# Side chains at a minibinder's interface with a GerMN domain

The binder covered a patch of strands and proline-rich loops on its target, a GerMN domain-containing protein from Micromonosporaceae. It was a 64-residue minibinder that met this surface with its second and third helices. All structures and outcomes here were predicted by computation, and none was measured in an experiment.

Target sequence: MPVEDTAREVEQTGNNAPTAAPTPAVAASGPITETLYLLNDGHLVAVERKAPTPPDAQQLLADLLAGPIPAEQEAGLTSALTGTTAINSATDAAGSATVELSTALEGTGRSDDVLAFGQLVCTLSSRPDINQVVFTRQGQRVGVPRGNGALTEDPLTCADYANLVTQ

Starting binder: SYPAIIEEIKYYIRIAKKFGNKKLFRQLTAFGRYHSWAMKEGKTAMLDRLTDRFKEVIYDWKNQ

The predicted pose of the binder on its target:
Amino acid sequence: MPVEDTAREVEQTGNNAPTAAPTPAVAASGPITETLYLLNDGHLVAVERKAPTPPDAQQLLADLLAGPIPAEQEAGLTSALTGTTAINSATDAAGSATVELSTALEGTGRSDDVLAFGQLVCTLSSRPDINQVVFTRQGQRVGVPRGNGALTEDPLTCADYANLVTQ
Amino acid sequence: SYPAIIEEIKYYIRIAKKFGNKKLFRQLTAFGRYHSWAMKEGKTAMLDRLTDRFKEVIYDWKNQ
């Protein structure tokens, strides 16, 4: 029986772990963290996604309207905003985000409305340079519920929904 | 100056890490990343807002 050389069996070891990439410095070139607030068991939960550049207010809104990605869904996260037509647009200028609501009739002041507004306010103010969120309808300030359900036309921050945010 | 603010952010990131303050660490890390991006892109109005917000966060943390 001829001895076949063992060189043909050298299907080895090209499967080493990938070379580790250097970790970016905190202040230099790291990927941008996009933070969204989704829902778990009736509470607002921050999730982080990576972005190449700071998302503007319209992109943050679009991401909330699209809802949880599969990994977030498998983690039990949901959204009160998925597929809604109640929100027309979001813009930011000078550290303030403005959310333009649809003219379509929807209930306001209900508990599921509170969670939806909490998602918007906390997500938009998660950008470190945005310090307030205001709501308009047809260009006019409108009252929206805070975390306690009380309506306000005043600018909002995530602190207004702190009672709904998990640790 | 903006380079000086970045060094101050890095300093407080080390402090947050040393004390295990994960919330502050995440906040300061975001400030550092946004500052660096805004400097690279010449976004001076954003840098001024980031600086003001960073100072507020540090003030609030020191006074809790």

From helix 2, Phe31 and Tyr34 rested on target Pro128, Tyr34 and Trp37 touched target Pro54, and Arg33 hydrogen-bonded to the backbone of target Pro31. From helix 3, Met46, Arg49, Leu50 and Arg53 lay along the target loop between Arg127 and Asn131. All replacements below were made in the binder.

## Helix 2 and its neighbours

The first variant combined G32W, K40I and R49Y, and ranked far lower than the start. It could not be placed reliably on the target. Binder Gly32 and Lys40 had made no persistent contact, whereas Arg49 had touched target Ala94 and Gly95 and formed a salt bridge with Asp129. Losing that charge pair may have mattered, as may the bulk of tryptophan in place of glycine.

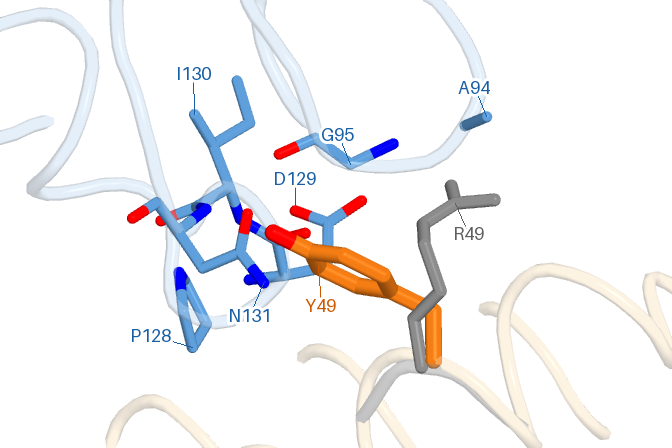
R49Y overlaid on the earlier pose near target Ala94, Gly95 and Asp129, with the old side chain gray, the new one orange and target residues blue. Here and below, any dashes link polar atoms that lie close in one sampled model; some don't hold up in repeat predictions, and the text doesn't count them.

With Y34L, S36Y and R49H, predicted binding was sharply reduced, again without a dependable pose. Binder Ser36 had no regular partner, but Tyr34 had spanned target Ile32, Pro54, Arg127 and Pro128. Leucine probably could not cover as much surface as the ring, although the loss of binder Arg49 was another possible cause.

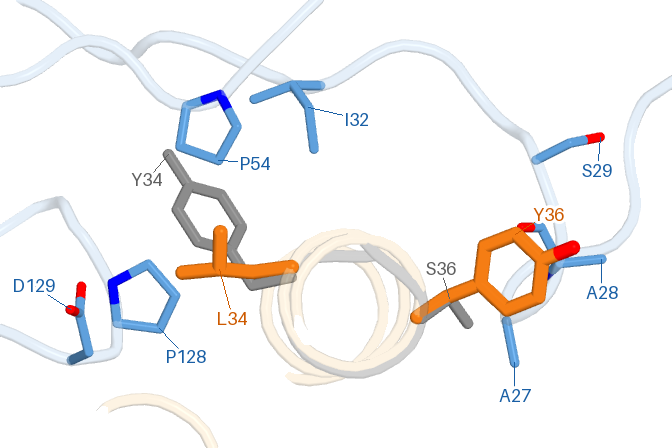
Y34L and S36Y overlaid on the earlier pose, with target Ile32, Pro54 and Pro128.

P3E with S36E left the ranking about level, so the starting design was retained. The pose shifted, but neither binder position engaged the target consistently, before or after becoming glutamate.

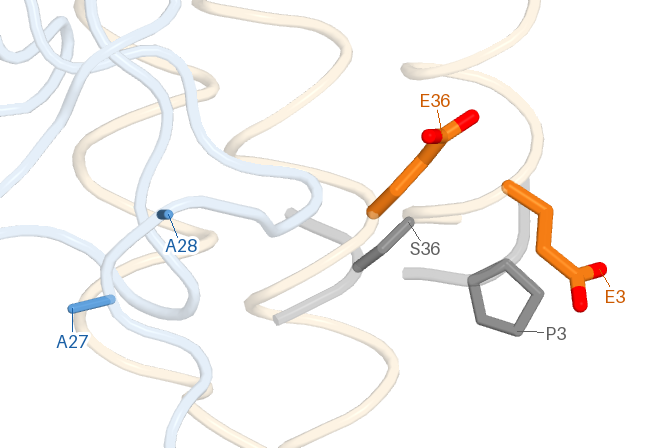
S36E and P3E, shown with target Ala27 and Ala28.

R33E alone greatly improved the modelled interface and gave the best design so far. Binder Arg33 had bonded to the backbone of target Pro31 while lying near another positive charge, target Lys50. In a shifted pose, Glu33 lay against target Ile32 and Thr33 and hydrogen-bonded to both the backbone and side chain of Thr33. Bonding to this strand and relief of repulsion plausibly outweighed the loss of binder Arg49's salt bridge with target Asp129. Arg49 also moved away from the like charge of target Arg127.

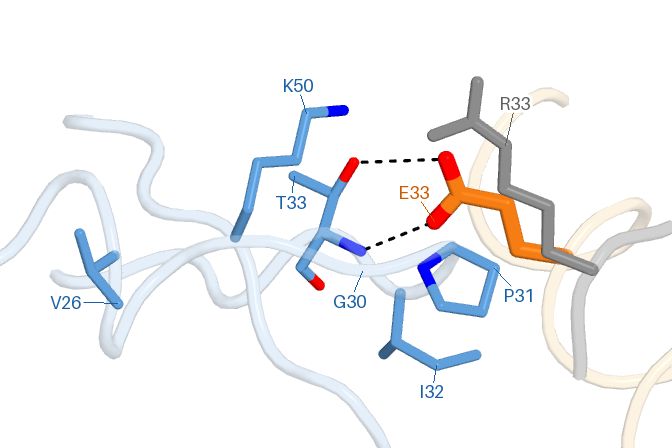
R33E beside target Pro31, Ile32, Thr33 and Lys50.

## The Pro128 loop and the Thr33 strand

L50K, made with Glu33 carried forward, was expected to hurt badly. Binder Leu50 had rested against target Pro128 and Asp129, and with lysine no reliable pose emerged. A charged amine was probably a poor partner for the nonpolar proline ring, even with an aspartate nearby.

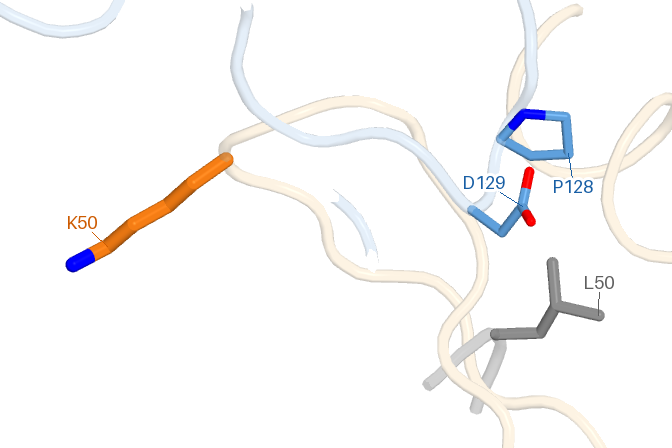
L50K overlaid on the earlier pose at target Pro128 and Asp129.

The pair E33L and R49A ranked far below the best design so far. The pose moved, and binder Leu33 touched only target Pro31, lacking the polar group that had bonded to Thr33. Binder Ala49 merely grazed target Asp129, where arginine had reached Ala94. Either loss could have contributed.

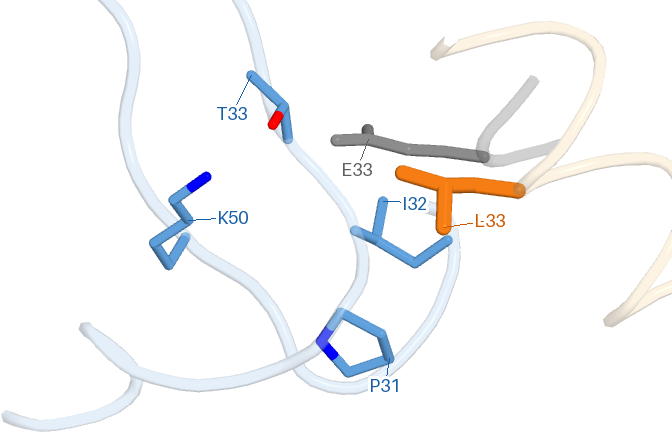
E33L near target Pro31, Ile32 and Thr33.

After L50I, predicted binding was essentially unchanged, and leucine was kept. Isoleucine covered the same target residues, Pro128 and Asp129, suggesting that either aliphatic shape suited the site. Binder Arg53 gained hydrogen bonds to the target backbone at Ser125, Arg127 and Ile130, with no evident benefit.

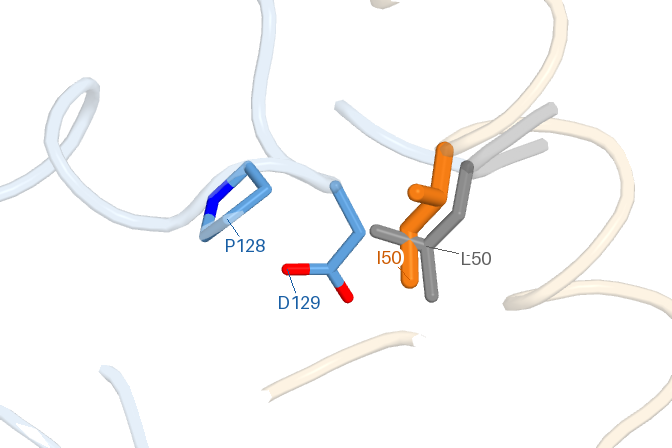
L50I against target Pro128 and Asp129.

When F31L and E33D were combined, the modelled interface deteriorated. Binder Leu31 still touched target Pro128, and Asp33 kept the hydrogen bonds to target Thr33, though it no longer packed against that residue. The pose shifted, bringing binder Arg26 onto target Glu48 and taking binder Arg53 off target Asn131. The smaller side chains may have required a less favorable fit, but their effects were not separated.

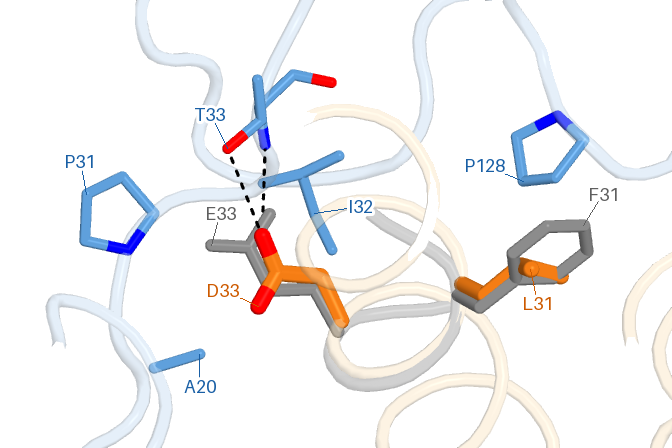
E33D and F31L with target Ile32, Thr33 and Pro128, the old binder overlaid on the new pose.

The variant carrying I6A and R53L ranked higher, and both replacements were carried forward. Binder position 6, in helix 1, had no lasting target contact in either form. Arg53 had touched target Asn131, and Leu53 lay against Asp129 as well. Broader packing along the loop might have helped, although an effect of Ala6 within the binder could not be excluded.

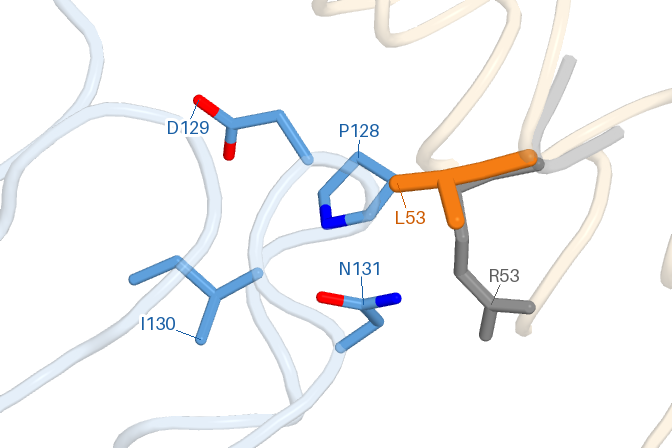
R53L along the target loop from Pro128 to Asn131.

E33Y together with M46H greatly reduced predicted binding and left the binder's placement uncertain. Binder Met46 had only brushed target Arg127 and Asp129, while Glu33 had been bonded to target Thr33. A bulky ring seemed unlikely to reproduce that geometry, but histidine may have shared the blame.

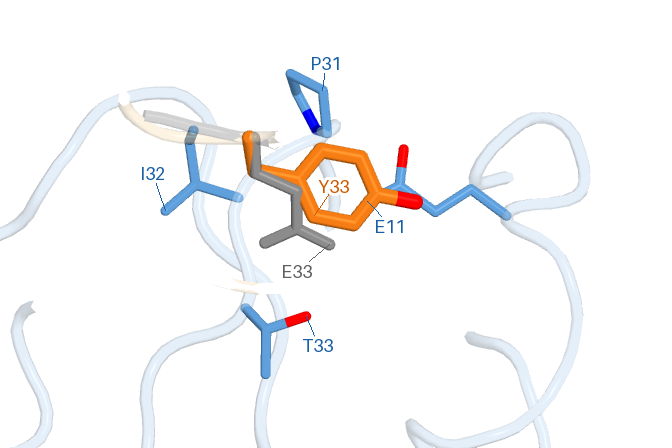
E33Y overlaid on the earlier pose beside target Pro31, Ile32 and Thr33.

On its own, F31I ranked far lower. Binder Phe31 had sat against target Pro128, which isoleucine scarcely reached. Binder Leu53 also moved onto Pro128, leaving target Asp129 and Asn131. In this setting, the shorter, branched side chain apparently could not stand in for the aromatic ring.

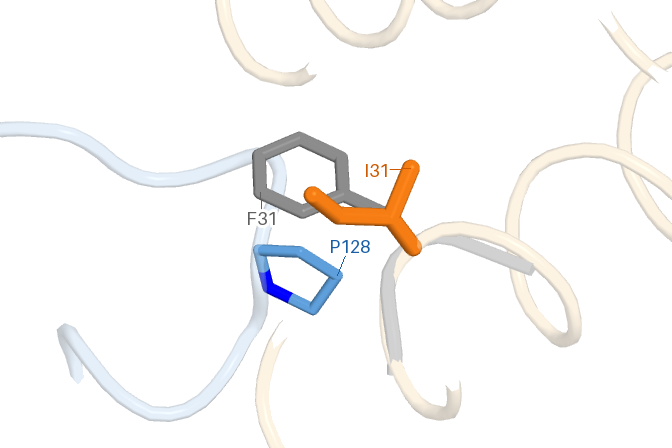
F31I next to target Pro128.

Combining E33D with R49H made the modelled interface deteriorate markedly. Binder Asp33 kept glutamate's contacts with target Ile32 and Thr33, so those did not explain the drop. His49 gave up arginine's packing against target Ala94 and Gly95, instead touching Asp129 and bonding to its backbone. Arginine's reach or charge may have been missed, though aspartate was not ruled out.

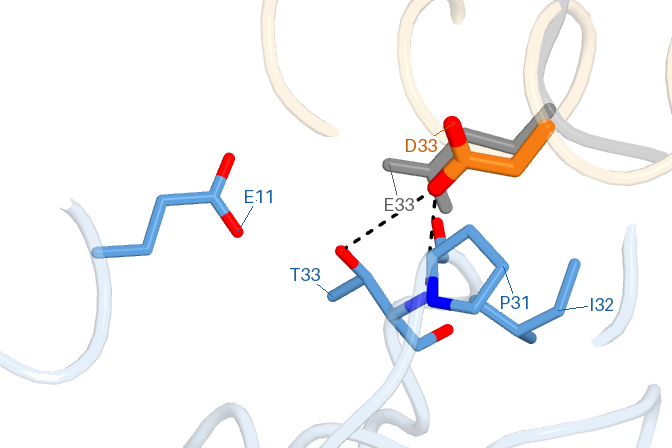
E33D at target Ile32 and Thr33.

A30I, F31I and L53R together improved predicted binding, and this variant became the best design so far. Binder Ala30 had touched only target Pro128, while Ile30 bridged it and Thr33. Ile31 retained phenylalanine's contact with Pro128. The restored Arg53 exchanged leucine's contacts with target Asp129 and Asn131 for packing against Pro128 and a hydrogen bond to the Ile130 backbone. Elsewhere, binder Tyr34 gained a bond to the backbone of target Thr33, and binder Arg49 reached target Asp129.

F31I had been very costly alone, so its effect probably depended on its neighbours. A larger residue at binder position 30 may have made up for a smaller one at 31, but no single replacement could be credited.

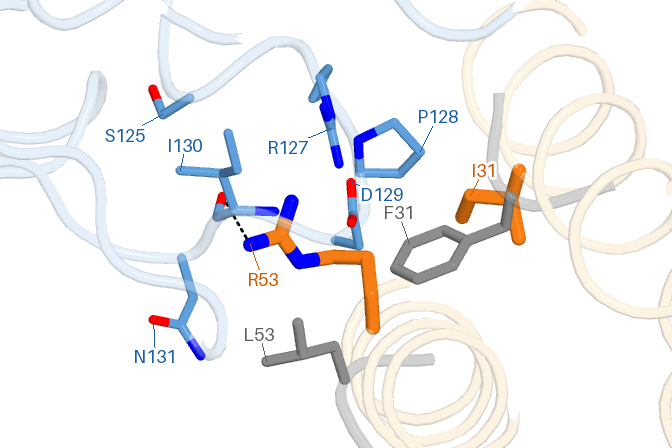
L53R and F31I around target Pro128, Asp129, Ile130 and Asn131.

## Around target Glu48, Thr33 and Thr35

R26E made little difference to the ranking and was not adopted. It turned binder Arg26's salt bridge with target Glu48 into a close pair of negative charges, while binder Arg53 gained a bond to the backbone of target Pro128. The contacts did not clearly explain this tolerance; screening by water was one possibility.

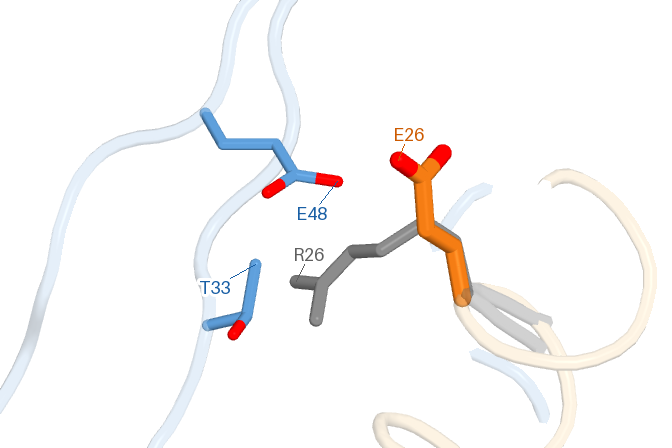
R26E with target Glu48 and Thr33.

I30H was expected to hurt. Histidine kept the packing against target Thr33 and Pro128 and added hydrogen bonds to the backbones of Thr33 and Ser126. However, binder Tyr34 lost its own bond to Thr33, and binder Arg49 no longer packed against target Asp129. The new bonds perhaps did not repay those losses and the cost of stripping water from a polar ring.

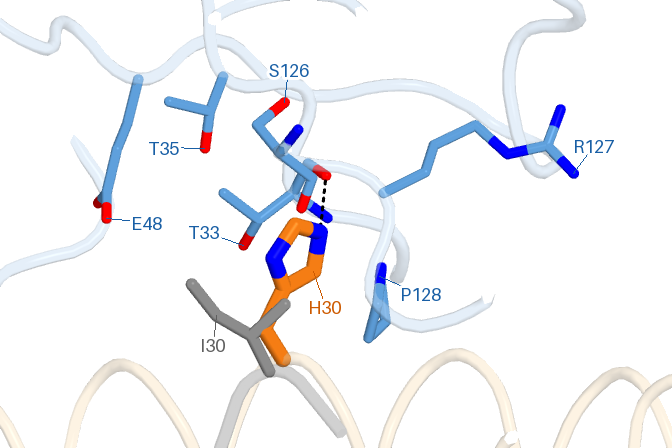
I30H among target Thr33, Ser126 and Pro128.

With E33Q, predicted binding stayed about the same, and glutamate remained in place. Glutamine lost a contact with target Pro31 but still touched Ile32 and bonded to the backbone and side chain of Thr33. This suggested that binder position 33 depended more on a well-placed hydrogen-bonding group than on negative charge.

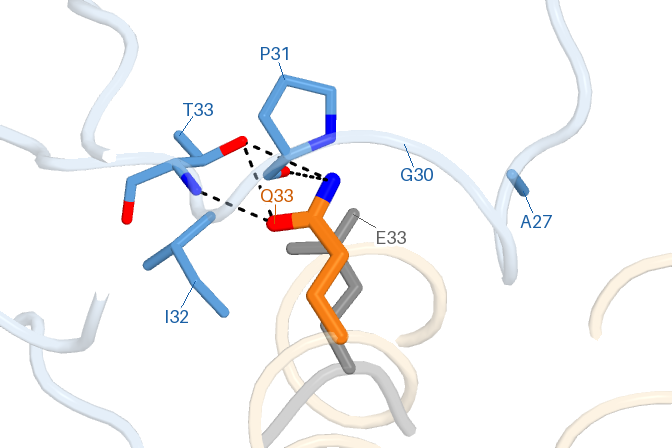
E33Q alongside target Pro31, Ile32 and Thr33.

I30Y paired with R53D ranked far lower. Binder Tyr30 preserved the packing against target Thr33 and Pro128 and added hydrogen bonds to Thr35 and Glu48. Binder Asp53 bonded to target Asn131 but lost arginine's contacts with Pro128 and Ile130, and binder Arg49 stopped packing against target Asp129. A short acidic side chain may have suited this aspartate-bearing loop poorly, or tyrosine may have been too bulky.

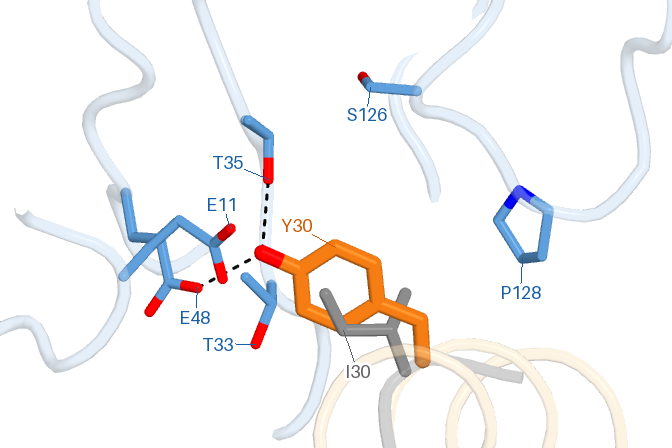
I30Y with target Thr33, Thr35, Glu48 and Pro128.

## The whole interface

The best design overall was the variant that introduced A30I, F31I and L53R. It ranked far higher than the start and had a confidently predicted interface. With position 53 back at arginine, its net replacements were I6A, A30I, F31I and R33E.

Final binder: SYPAIAEEIKYYIRIAKKFGNKKLFRQLTIIGEYHSWAMKEGKTAMLDRLTDRFKEVIYDWKNQ

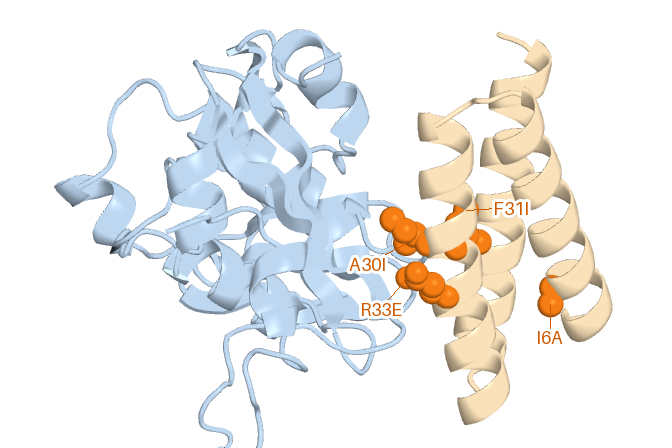
The final complex, with the target pale blue, the binder pale orange and side chains that differ from the start as orange spheres.

The predictions favored a binder that hydrogen-bonded to the target's Thr33 strand and surrounded Pro128 with nonpolar side chains. At binder position 33, glutamate or glutamine served, and arginine fared much worse. Aspartate, leucine and tyrosine appeared there only in lower-ranked combinations. Around the proline, the preferred binder residues were isoleucine over histidine at 30, and leucine or isoleucine over lysine at 50. At 31, isoleucine was favored only in company with Ile30 and Arg53; without them, phenylalanine ranked far higher.

Binder Tyr34 and Trp37 covered target Pro54, and binder Met46 touched target Asp129, though none was varied alone. Binder Arg49 linked target Ala94 and Gly95 to Asp129, and every combination that replaced it ranked far lower. Position 53 accommodated arginine or leucine, depending on its neighbours, while the charge at 26 mattered little. The predictions argued against giving up packing along the Pro128 loop, even in exchange for additional hydrogen bonds.